User: How can an antibody grip a surface rich in arginine and lysine, whose flexible side chains are already well solvated by water? The target is the ribonuclease P protein component from Nitrosomonadales.

Target: MVQTFPRRYRISRREGFSQILKTRAQTTSWFAIHWEDGKAGHARLGVTVSKRVVPTAVGRNRIKRLIREQFRAISRHGLSRDIVVRLRKQPGKTERLEAGKVLTDAFKRILAVNE

Starting Fv: VH: QVQLPESGPRLVKPSETLSLTCSVSGESDPEIDYWITWIRQHPGKGLEWIGNILPDGLTFYSPSLKTRLTISIDTSKNQFYLRLNSATAADTAVYYCAREEIPNGNRKPGNPIFYVWGQGTTVTVSS VL: DIVMTQSPLSLPVTPGEPASISCRSSQSLLTSSGKNGLDWYLQKPGQSPQLLIYLASKRFSGVPDRFSGSGSGTYFTLKISRVEAEDVGVYYCMQFMQLPFTFGQGTKVEIK

Reply: Contacts must repay the cost of displacing that water. The structures and effects here come from a prediction model, so real binding may differ. H: and L: mark the antibody's heavy and light chains, target residues have no prefix, and numbering is sequential along each chain.

User: How does H:P103R alter the interaction?

Reply: It is predicted to weaken it, so the start remains the incumbent. In CDR-H3, H:P103 makes a backbone hydrogen bond with A25. Arginine yields no reliable pose, perhaps because it loosens the loop or brings positive charge near K22 and R24.

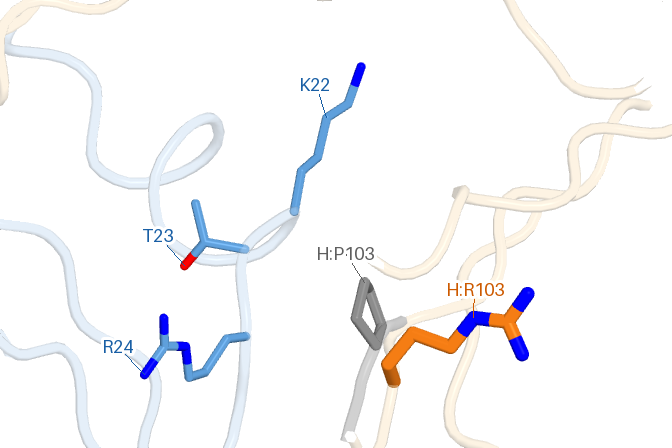
H:P103R near K22, T23 and R24, with the old side chain gray, the new one orange and the target blue. Throughout, dashed lines are the polar contacts of just the one model drawn; the discussion ignores those that don't recur across predictions.

User: Would L:L99N be preferred over the incumbent?

Reply: Yes, its predicted binding is far better, and it takes over. This CDR-L3 leucine only grazes S18, whereas asparagine hydrogen-bonds to it. A polar partner probably suits that hydroxyl, although L:S32 loses its bond to the D37 backbone.

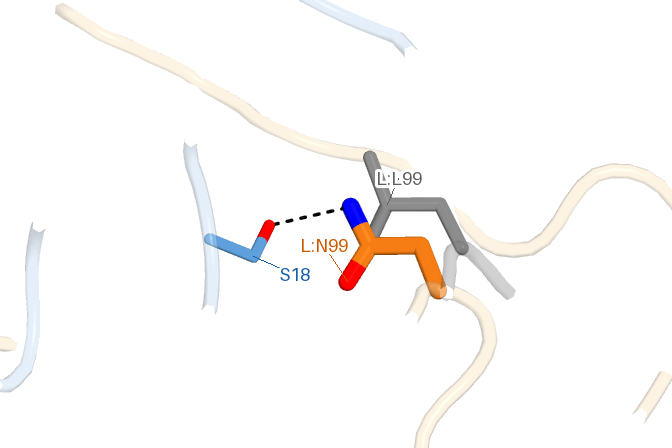
L:L99N beside S18.

User: Is L:S32N a gain, a loss or neutral?

Reply: Neutral in the model, so it is not kept. In CDR-L1, serine rests against D37 and K39, and asparagine against G38 and K39, apparently an even trade.

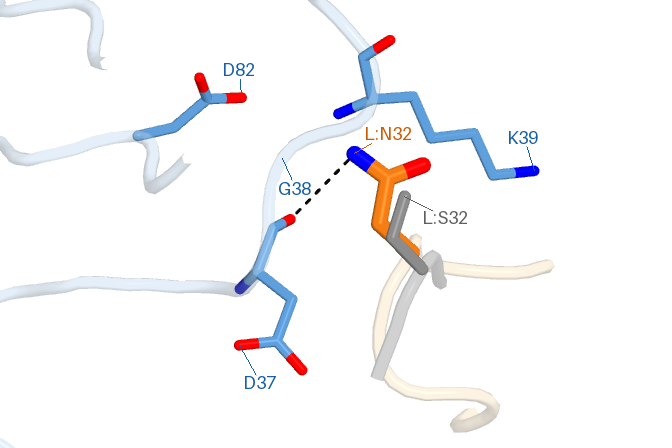
L:S32N with D37, G38, K39 and D82.

User: Would binding suffer with H:W35Y/H:D56M?

Reply: Yes, it is expected to, and the incumbent stays. H:W35 in CDR-H1 lies against L21, while H:D56 in CDR-H2 forms a salt bridge with R86 and a backbone hydrogen bond with S50. The variant docks differently, with tyrosine bonding to E69 and methionine touching L66, R96, A99 and G100. Either mutation could be responsible.

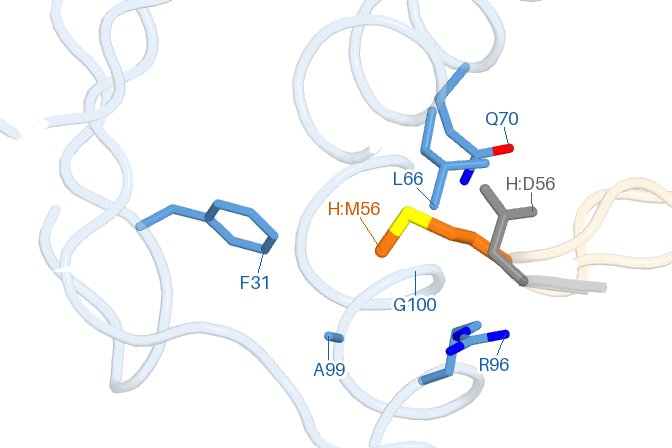
H:D56M near L66, R96, A99 and G100, with the old binder overlaid on the new pose.

User: What does L:F96M do to the interaction?

Reply: The modelled interaction weakens, so phenylalanine stays. Both side chains contact K22 from CDR-L3, leaving the difference unexplained, though a flat ring may support lysine better than a flexible chain does.

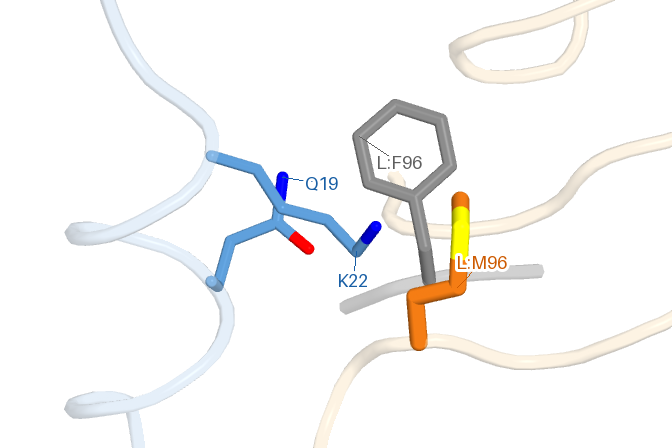
L:F96M beside Q19 and K22.

User: Does H:D56E/L:F101E engage the target better than the incumbent?

Reply: Yes, by prediction, and both mutations carry forward. H:E56 keeps the S50 and R86 bonds and also reaches V53. In CDR-L3, L:E101 swaps phenylalanine's packing against S18 and K22 for a salt bridge with K22. H:N104 now touches T27, and L:S32 regains its D37 bond. Charge pairing plausibly helps, but neither mutation is tested alone.

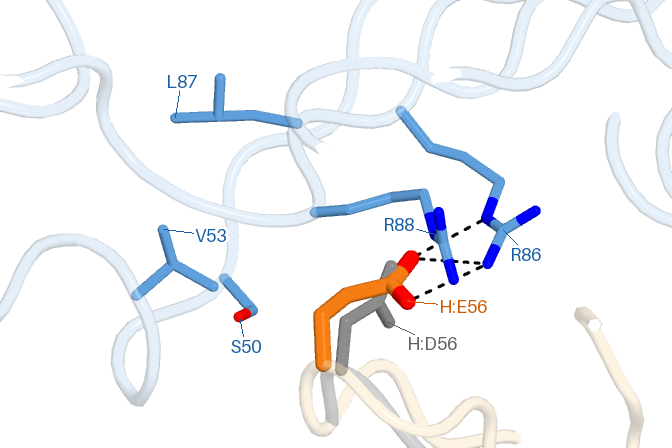
H:D56E with S50, V53, R86 and R88.

User: How would you label L:S32N on this background?

Reply: A predicted gain, making it the incumbent. Asparagine keeps serine's D37 backbone bond and K39 contact, and adds packing against D37. Elsewhere, H:E31 gains a backbone hydrogen bond with R88, and H:F60 leaves R13. The same mutation was neutral earlier, so its value seems to depend on context.

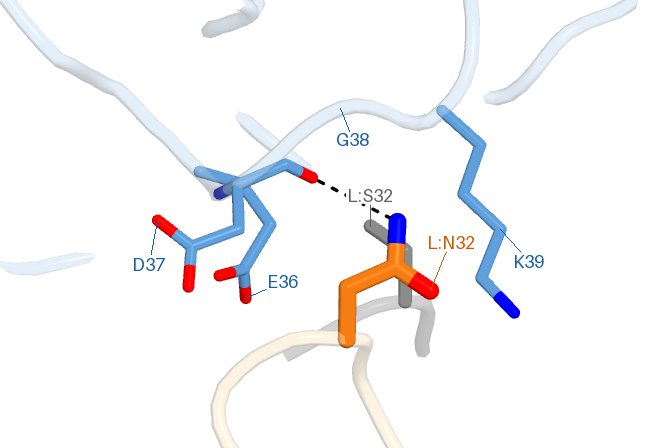
L:S32N with E36, D37, G38 and K39.

User: Would H:E56M hurt binding?

Reply: Yes, severely in the model, and glutamate stays. The S50 and R86 bonds vanish as the antibody shifts, putting methionine against L66, R96, A99 and G100 again. This single mutation suggests that an acid here anchors the pose.

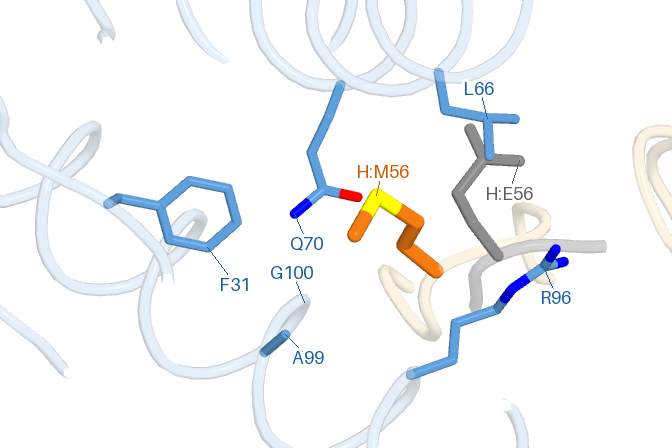
H:E56M near L66, R96, A99 and G100, with the old binder overlaid on the new pose.

User: How does H:G105V/H:F114E change the interaction?

Reply: It is predicted to strengthen it, and this design becomes the incumbent. Both positions lie in CDR-H3. Valine retains glycine's backbone bond with A25 and adds packing against R24, A25, Q26 and the target's W35, while H:D33 gains contact with R88. Neither residue at H:114 touches the target consistently. Valine may fill an empty space, but an indirect contribution from glutamate remains possible.

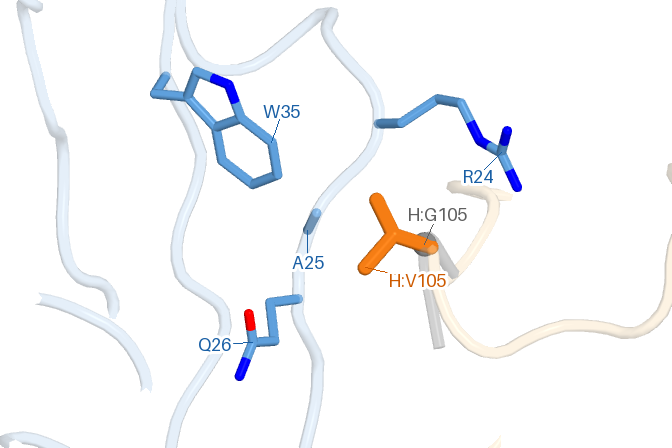
H:G105V among R24, A25, Q26 and W35.

User: Would H:D33Q/H:P103W be preferred?

Reply: No, the incumbent's computed binding is far better. In CDR-H1, glutamine still touches R88 but reduces the R86 salt bridge to a hydrogen bond. Tryptophan keeps proline's R24 and A25 contacts. Backbone bonds from H:E31 to R88 and framework H:I73 to R52 disappear, though H:T59 gains one to R13. Lost charge is a plausible cause, as is added bulk.

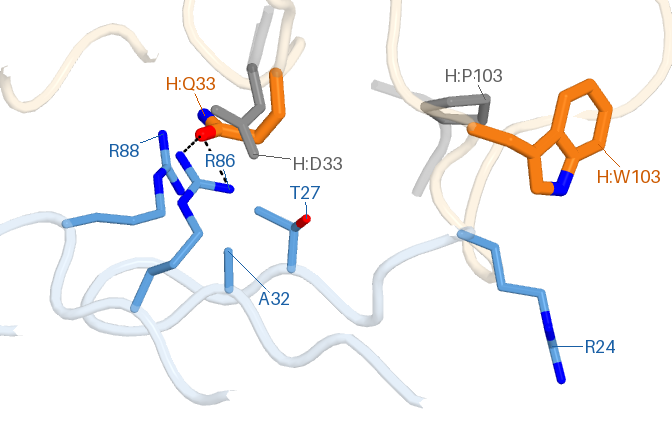
H:D33Q/H:P103W with R24, R86 and R88.

User: Gain, loss or neutral for L:N32Y?

Reply: The prediction is neutral, so asparagine stays. Tyrosine gives up the D37 hydrogen bond but spreads across D37, G38 and K39, while L:T31 picks up E36. Broader packing may offset the missing bond.

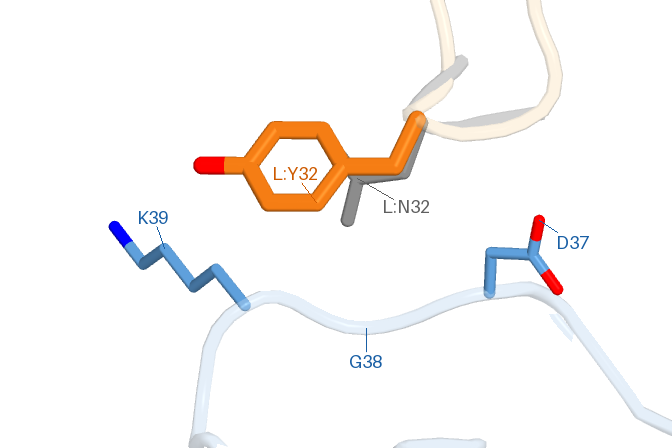
L:N32Y against D37, G38 and K39.

User: If H:D33E/H:W35M were made, would binding suffer?

Reply: Yes, a large drop is expected, and neither is kept. Glutamate bridges to R88 as well as R86, but methionine loses tryptophan's contacts with L21 and K22. The H:E31 and H:I73 bonds go again, along with one from H:N104 to T27. The missing ring may matter, or the longer acid may displace neighbouring loops.

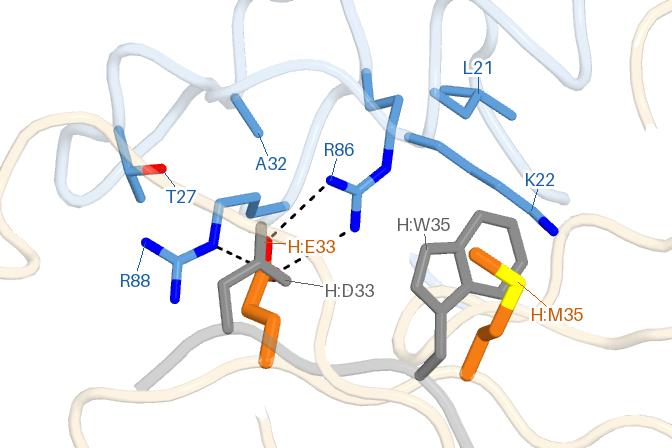
H:D33E/H:W35M with L21, K22, R86 and R88.

User: What is the effect of H:E56L/L:S33L?

Reply: Predicted binding is much weaker, so the incumbent holds. Leucine can reproduce neither the H:E56 salt bridge with R86 nor the hydrogen bond from L:S33 in CDR-L1 to E36. No dependable pose emerges. The result fits H:E56M but cannot isolate the serine's role.

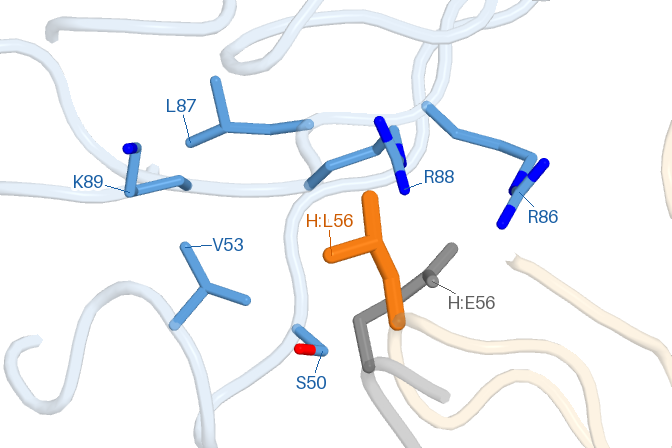
H:E56L near S50, V53 and R86, with the variant overlaid on the earlier pose.

User: Would H:D33S/L:S33T beat the incumbent?

Reply: No, it is modelled as binding far worse. H:S33 offers R86 only a hydrogen bond and leaves R88, while L:T33 keeps the D37 contact but loses the E36 bond. New backbone bonds to R88 replace that of H:E31, and H:L58 parts from T48. Weaker polar pairing at either position could explain the drop.

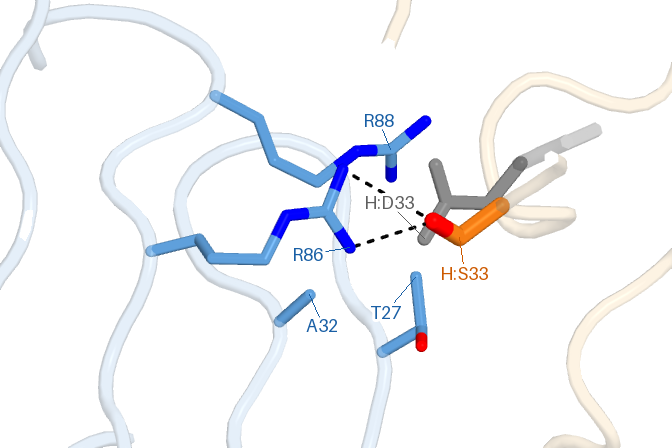
H:D33S with T27, A32, R86 and R88.

User: How would you classify H:P55R/H:L58V?

Reply: As a predicted loss, leaving the incumbent in place. In CDR-H2, proline skims R52 and R86, arginine skims only R52, and valine touches T48 as leucine does. These contacts explain little, though another positive charge may be unwelcome here.

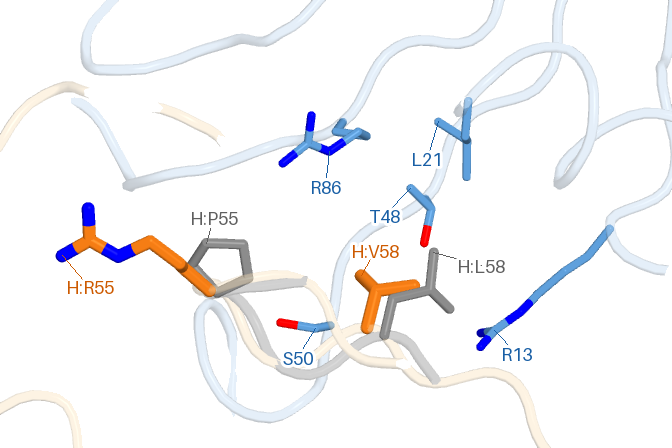
H:P55R/H:L58V with T48, S50 and R86.

User: Which design is best overall?

Reply: The one combining H:D56E/H:G105V/H:F114E with L:S32N/L:L99N/L:F101E. It is predicted to bind far better than the start, with a confidently modelled interface.

Final Fv: VH: QVQLPESGPRLVKPSETLSLTCSVSGESDPEIDYWITWIRQHPGKGLEWIGNILPEGLTFYSPSLKTRLTISIDTSKNQFYLRLNSATAADTAVYYCAREEIPNVNRKPGNPIEYVWGQGTTVTVSS VL: DIVMTQSPLSLPVTPGEPASISCRSSQSLLTNSGKNGLDWYLQKPGQSPQLLIYLASKRFSGVPDRFSGSGSGTYFTLKISRVEAEDVGVYYCMQFMQNPETFGQGTKVEIK

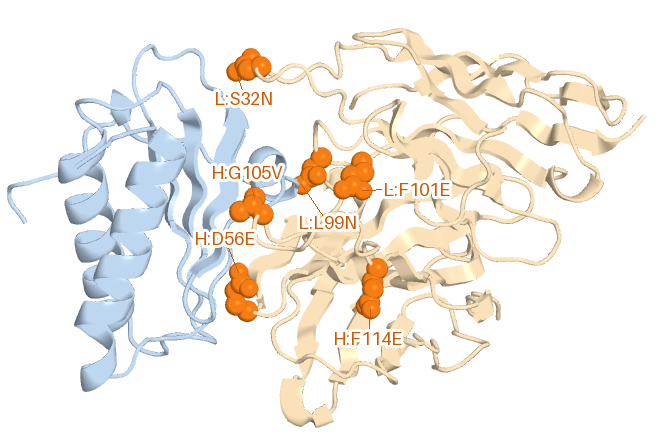
The final complex, with the target pale blue, the binder pale orange and the mutated side chains as orange spheres.

User: What does this target want from a binder?

Reply: The predictions favor acids facing its basic residues: H:D33 and H:E56 at R86, H:E31 at R88, and H:E100 and L:E101 at K22. The evidence is clearest at H:56. They also favor aromatic packing, with H:W35 against L21 and K22 and L:F96 against K22. In CDR-H3, H:P103 and the compact, hydrophobic H:V105 pair their backbones with A25.

Polar side chains suit L:S33, facing E36, and L:N99, although the latter's S18 bond is absent from the final model. L:32 accepts asparagine or tyrosine.

The predictions argue against hydrophobic residues at H:56, methionine at L:96 and arginine at H:103. Replacing H:D33 or H:W35, or adding arginine at H:55, also looks risky, though that evidence comes only from paired mutations.